User: A lone phenylalanine sits among acidic residues, lysines and small hydrophobic side chains at a site on my target, a proteasome assembly chaperone family protein from Candidatus Bathyarchaeota archaeon.

The target sequence: MSVKEVFIKKFDKTIYLTLFEIENAVFAFFHEGKVKLGTLALSIPKTIEPNISSVLIGDKFIVTARILAEKLALKFNKIAFASIALDDDEATLLKVSIELLNKI

The starting nanobody: EVQLLESGGGLVQPGGSLRLSCAASGRIFKYMPLAWFRQAPGKERELVSEITSKGRTDYADSVKGRFTISRDNSKNTLYLQMNSLKPEDTAVYYCNADYVDPSGLSTYWGQGTLVTVSS

Predicted complex (target, then binder):
Amino acid sequence: MSVKEVFIKKFDKTIYLTLFEIENAVFAFFHEGKVKLGTLALSIPKTIEPNISSVLIGDKFIVTARILAEKLALKFNKIAFASIALDDDEATLLKVSIELLNKI
Amino acid sequence: EVQLLESGGGLVQPGGSLRLSCAASGRIFKYMPLAWFRQAPGKERELVSEITSKGRTDYADSVKGRFTISRDNSKNTLYLQMNSLKPEDTAVYYCNADYVDPSGLSTYWGQGTLVTVSS
Repeated sequence: MSVKEVFIKKFDKTIYLTLFEIENAVFAFFHEGKVKLGTLALSIPKTIEPNISSVLIGDKFIVTARILAEKLALKFNKIAFASIALDDDEATLLKVSIELLNKI
Repeated sequence: EVQLLESGGGLVQPGGSLRLSCAASGRIFKYMPLAWFRQAPGKERELVSEITSKGRTDYADSVKGRFTISRDNSKNTLYLQMNSLKPEDTAVYYCNADYVDPSGLSTYWGQGTLVTVSS
């Protein structure tokens, strides 16, 4: 198991990505402050078309969570879970989260 | 579809002030993060300031303390108050809005308004 943490400073706060990687999966937590669970999406990797993804927990930021899980699954070629524990408009959350992904 | 139209640009002396406005169409304005970008002659377009739908703001270091971004959701309007203007602020200023739908991120731009800071 490996753990990575990256962050950006924006809007007078620090926004984190904490990533856990195991042999066959990755778990990405997007959060402020301490690591916590938010809206959770799952994706499997595919090489020819967009990954199949599903939201497991939560009803906010569904599109963002699915997109991030899909991007993670492709990046690591593993089953990916993305947890969005941020509070702002969905477009801001997606942009910030992609910026964080580009740091790992 | 969202349409954005900037106004308020013009010629001003160093140390002066201008207020830019961006009028937006559509019912989804209040849900969108908004931003001002600028492009000076011969340079890449750069972020000046942004404001989230919840009113959180961020500024480029070059304009902190001089520029203030704000929004009025009842009027579908984004503002940029520019004080203590410098020749380096000369640029075309663009209004920007982003929206996420099931297909992903959509980005909207205005046509720009020219600000010239010169003696």

How should I read the swaps?

Reply: All structures and binding changes here are computed, with no measurement to confirm them. Each step alters the nanobody that is the running best and is compared with it. Numbering is sequential along each chain, without an antibody scheme.

User: Is binding enhanced by P33T+D98R?

Reply: No, it is predicted to be greatly diminished, with no reliable pose. In CDR1, P33 rests on target D89 and A91, while D98 in CDR3 forms a salt bridge with target K95. Arginine would probably repel that lysine, though neither swap is isolated.

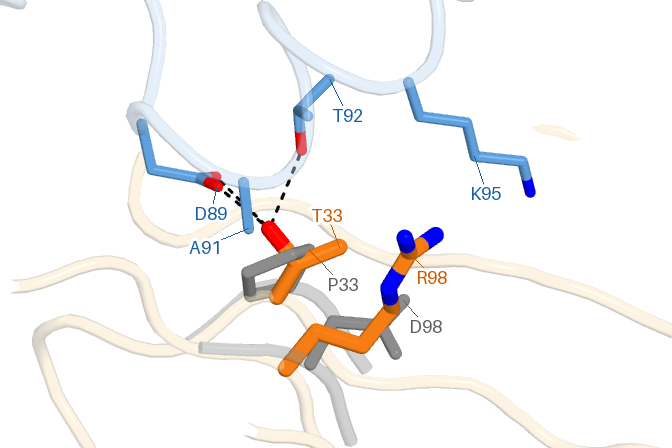
P33T+D98R near target D89, A91 and K95, with old side chains gray, new ones orange and target residues blue. Throughout, dashed lines are the polar contacts of just the one model drawn; the description keeps to bonds found in a majority of the models.

User: Does K54R+S103R reduce binding?

Reply: No, predicted binding increases, and both swaps carry forward. In CDR2, R54 keeps the salt bridge to target D87 and contact with D88, and now also lies against D87. Position 103 in CDR3 has no lasting contact either way.

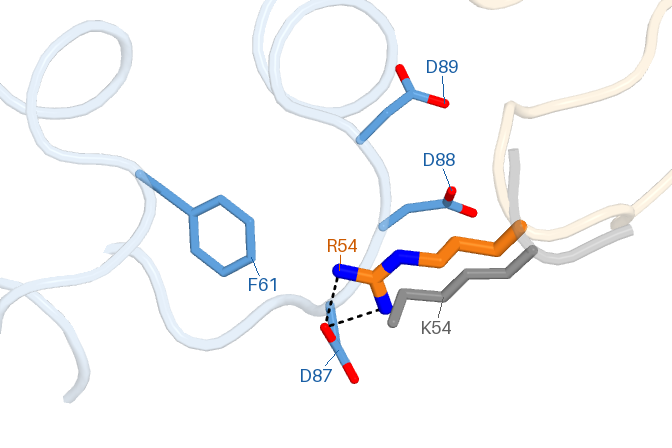
K54R near target D87 and D88.

User: Does D58T+V100L weaken or strengthen the association?

Reply: It weakens it sharply in the prediction, leaving no dependable pose. Binder D58 touches target K10 and F11 and hydrogen-bonds to the F11 backbone. Binder V100 nestles among target V63, E90, A91 and L94. Either fit could be disturbed.

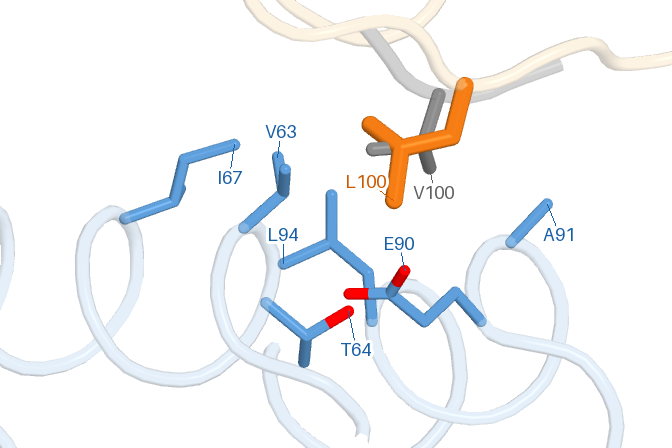
V100L near target V63, E90, A91 and L94.

User: If the binder carried V100E, would binding get stronger?

Reply: No, it is expected to weaken. Glutamate keeps valine's neighbors, reaches target I67 and hydrogen-bonds to T64, but brings a negative charge near target E90. That repulsion, in a largely nonpolar patch, probably outweighs the added contacts.

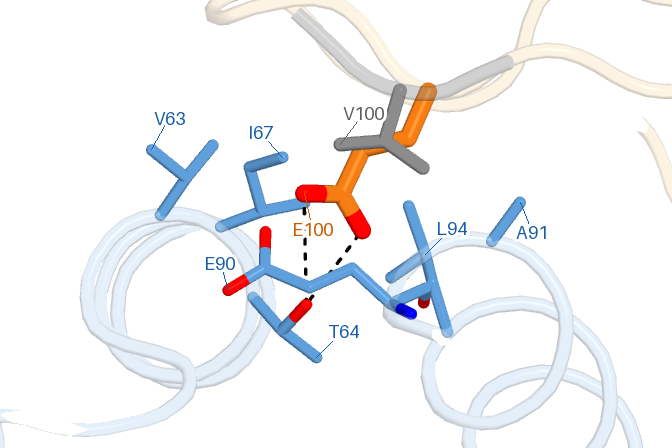
V100E near target T64, I67 and E90.

User: Does D58E+L105E improve complementarity?

Reply: No, computed binding worsens greatly, and the pose is uncertain. Lengthening D58 may spoil its hydrogen bond to target F11, while L105E puts charge where a CDR3 leucine covers target A91 and K95.

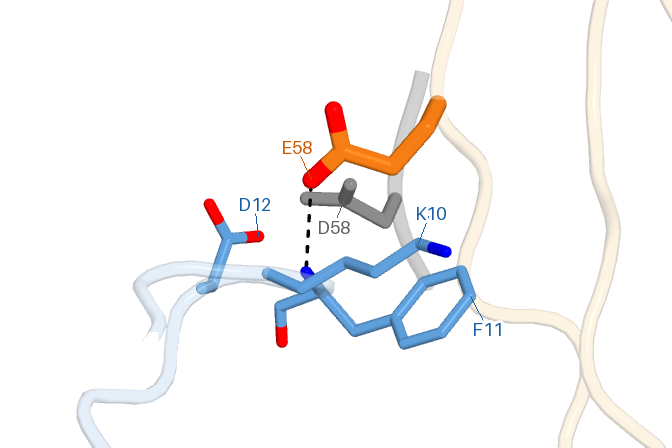
D58E near target K10 and F11.

User: I need a binder at least as good as the running best. Does S53D+R54I clear that bar?

Reply: No, it is predicted to fall far short, without a trustworthy pose. Binder S53 hydrogen-bonds to target D89, and R54 pairs with target D87. Adding an acid and removing a base likely suits this acidic loop poorly.

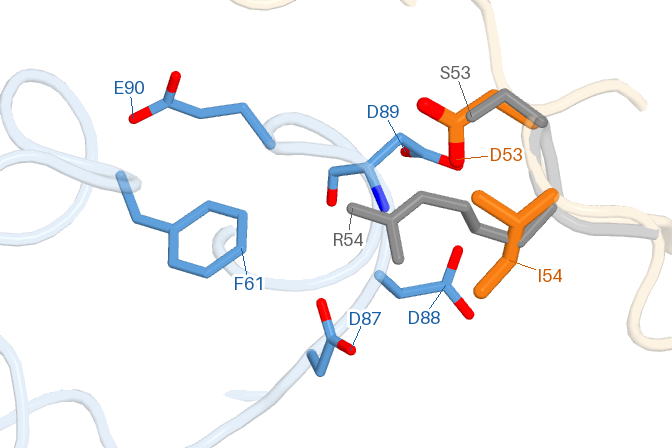
S53D+R54I laid onto the earlier pose, near target D87, D88 and D89.

User: Is binding enhanced by R54K alone?

Reply: No, modelled binding is diminished. Lysine retains the salt bridge to target D87 but loses the packing against D87 and D88. This suggests that arginine's broad, flat tip offers something beyond charge.

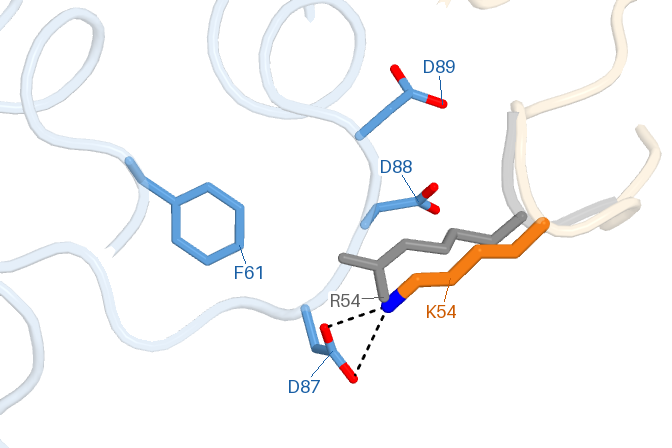
R54K near target D87 and D88.

User: Does S53G reduce binding?

Reply: No, it increases predicted binding and joins the running best. Glycine gives up serine's side-chain contacts with target D89 but keeps the backbone hydrogen bond, and the backbone of binder R54 gains one to target D88. Losing the side chain may let the loops settle together.

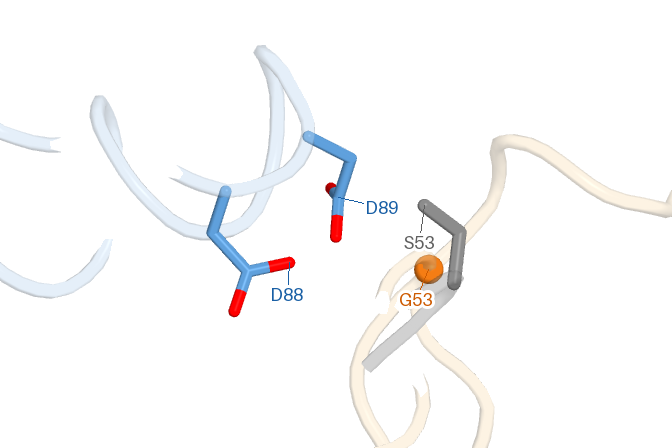
S53G near target D88 and D89.

User: Does Y31H+T57S weaken or strengthen the association?

Reply: It does neither in the prediction, so the pair is dropped. Before and after, binder position 31 only grazes target D89, and 57 only grazes target F11.

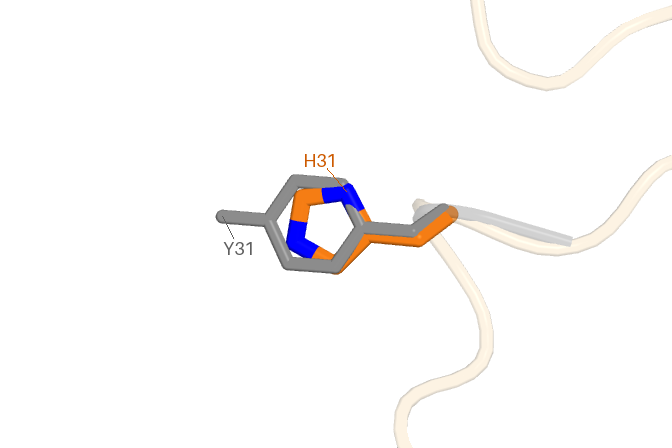
Y31H, with no target residue close enough to draw.

User: With R56E+P102F, would binding get stronger?

Reply: No, it is expected to weaken greatly, with no convincing pose. Binder R56 lies against target F11 and K13, hydrogen-bonds to the D87 backbone and pairs with D88. Reversing its charge is the likelier cause, since P102 merely skims target V63 and I67, but the effects are not separated.

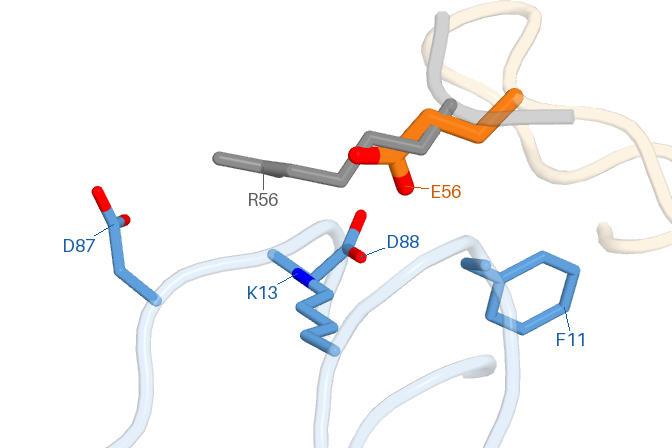
R56E near target F11, K13, D87 and D88.

User: Does T52I improve complementarity?

Reply: No, predicted binding is far worse, and no clear pose emerges. In CDR2, T52 fits among target F11, D88 and T92 and hydrogen-bonds to D88. Isoleucine lacks the hydroxyl and is probably too large there.

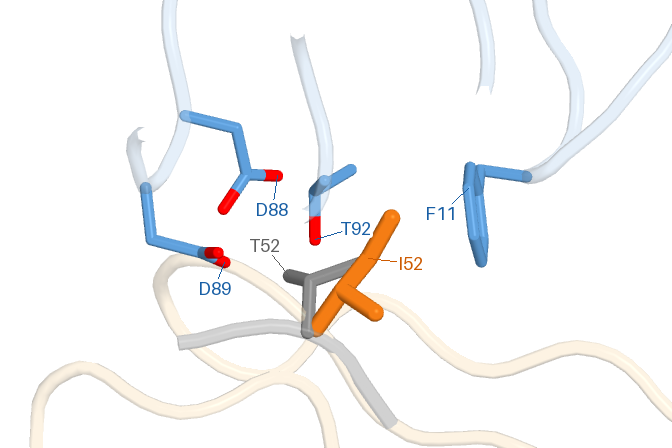
T52I laid onto the earlier pose, near target F11, D88 and T92.

User: Does Y31N+P33A at least match the running best?

Reply: Yes, it is predicted to surpass it, and both swaps are kept. Binder A33 retains proline's contact with target A91 but leaves D89, while N31 stays peripheral. Binder G53 gains a backbone hydrogen bond to target D88, and V100 picks up target V63. Removing the rigid ring may let the loops adjust, though neither swap can claim sole credit.

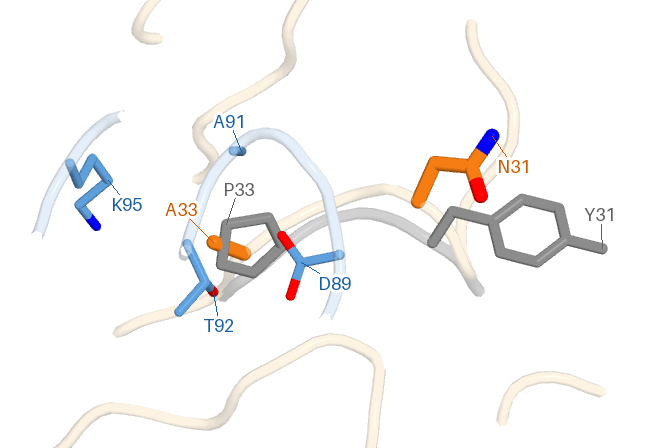
Y31N+P33A near target D89 and A91.

User: Is binding enhanced by G53S+R54K?

Reply: No, computed binding is diminished. Serine hydrogen-bonds to target D88 and D89, and lysine keeps arginine's salt bridge to target D87, so the contacts do not explain the loss.

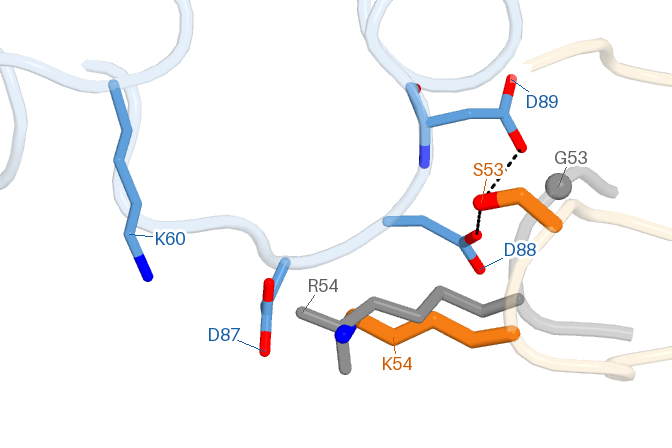
G53S+R54K near target D87, D88 and D89.

User: Does Y99W+D101N reduce binding?

Reply: No, predicted binding holds, and the running best stays as it is. Both CDR3 positions remain at the fringe, 99 by target A91 and 101 by target V63 and I67.

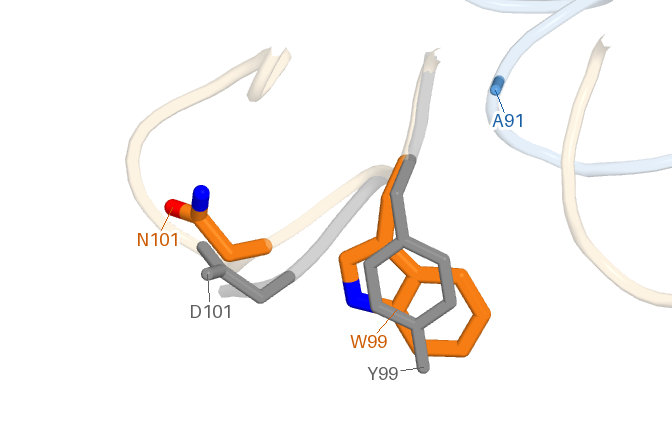
Y99W+D101N near target A91.

User: Does D98F+V100F weaken or strengthen the association?

Reply: It weakens the modelled association greatly. Binder F98 still touches target K95 but cannot form the salt bridge. F100 adds target I67 to valine's contacts, while binder G53 loses its bond to target D88. Lost charge pairing and extra bulk may both contribute.

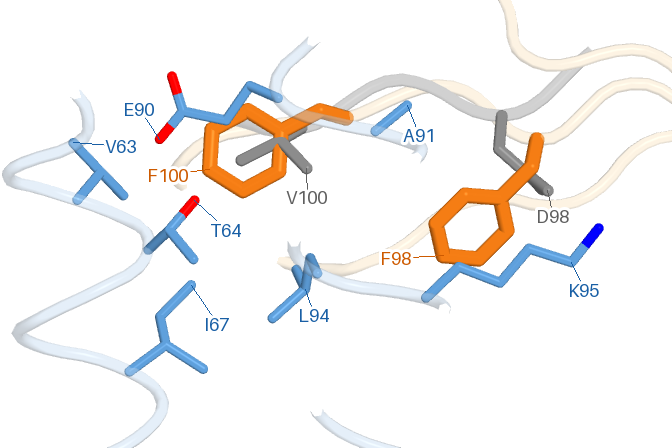
D98F+V100F near target V63, I67, L94 and K95.

User: If the binder carried R56D+D58P, would it bind more strongly?

Reply: No, it is predicted to bind far more weakly, with its placement unresolved. Aspartate would face target D88 where arginine forms a salt bridge, and proline cannot reproduce the hydrogen bond from binder D58 to target F11.

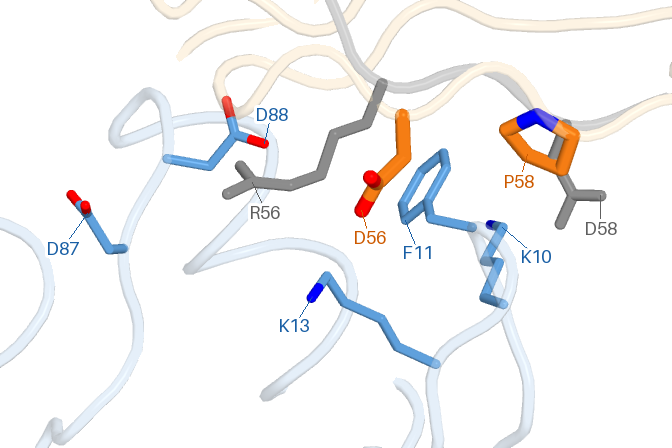
R56D+D58P laid onto the earlier pose, near target F11, D87 and D88.

User: Does G53Y improve complementarity?

Reply: No, computed binding worsens greatly. Tyrosine leans on target D89, but the backbone hydrogen bonds from binder positions 53 and 54 to the acidic loop vanish. The ring probably props the loops apart.

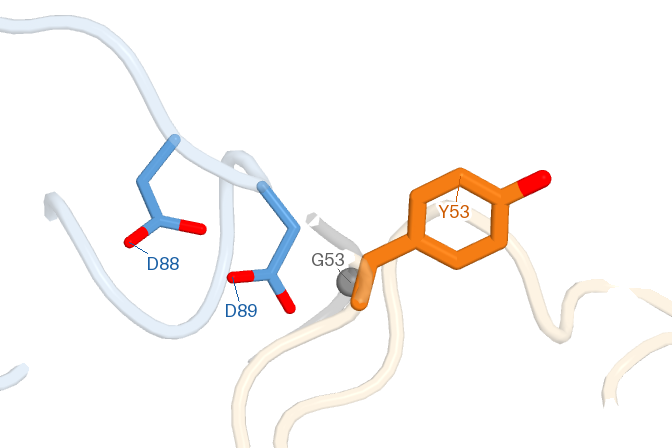
G53Y near target D88 and D89.

User: Is M32H+D101F at least as good as the running best?

Reply: No, it falls short in the prediction. Old and new side chains alike hardly reach the target, 32 near its D89 and 101 near its V63 and I67. The contacts leave this decline unexplained.

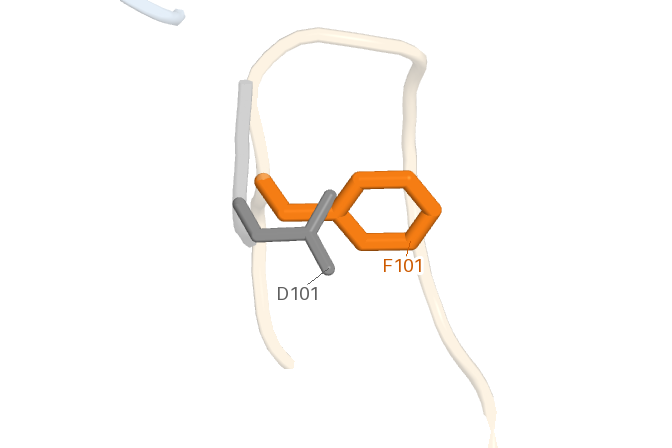
D101F, with no target residue close enough to draw.

User: Is binding enhanced by A33F+G53S?

Reply: No, it is predicted to be greatly diminished. Binder F33 trades target A91 for F11, T92 and K95, while binder positions 52, 53 and 54 all lose hydrogen bonds to target D88. The ring may displace CDR2, though serine could share the blame.

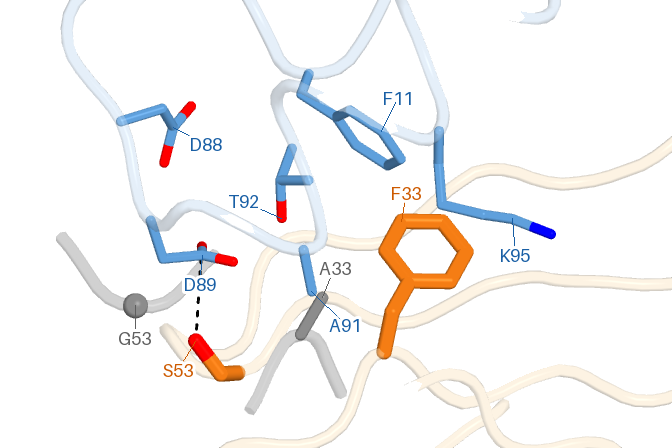
A33F+G53S near target F11, D88, T92 and K95.

User: Which design is best overall?

Reply: The one carrying Y31N+P33A+S53G+K54R+S103R, which is predicted to bind far better than the start and has a confidently modelled interface.

Its sequence: EVQLLESGGGLVQPGGSLRLSCAASGRIFKNMALAWFRQAPGKERELVSEITGRGRTDYADSVKGRFTISRDNSKNTLYLQMNSLKPEDTAVYYCNADYVDPRGLSTYWGQGTLVTVSS

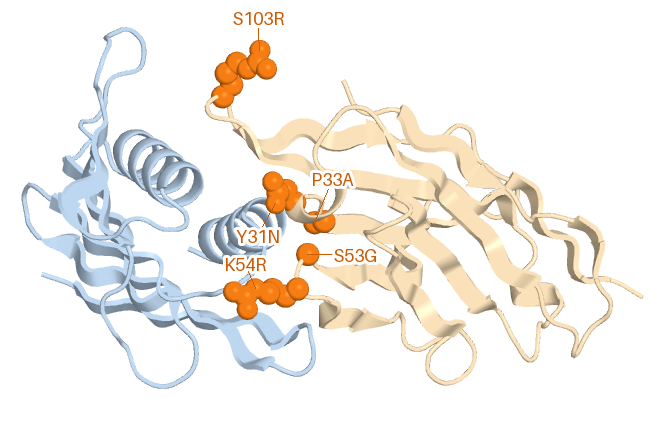
The final complex, with the target pale blue, the binder pale orange and side chains that differ from the start as orange spheres.

User: What does this target want from a binder?

Reply: The predictions favor a CDR2 that fits closely against the target's acidic D87 to D89 loop. That means threonine at 52 for its size and hydroxyl, glycine at 53 for backbone hydrogen bonding, and arginines at 54 and 56 for salt bridges. Binder E50 and D58 help surround target F11, and E50, which no step changes, pairs with target K10.

Along the target's helices, they favor a small residue at binder position 33, aspartate at 98 opposite target K95, and aliphatic side chains at 100 and 105. Much of that evidence comes from paired swaps, and binder N31 and R103 have no demonstrated benefit of their own.

They disfavor acids facing the acidic loop or target E90, and bulk at binder positions 52, 53 and probably 33. Extra contact does not appear to pay when it costs the hydrogen bonds to target D88 and D89.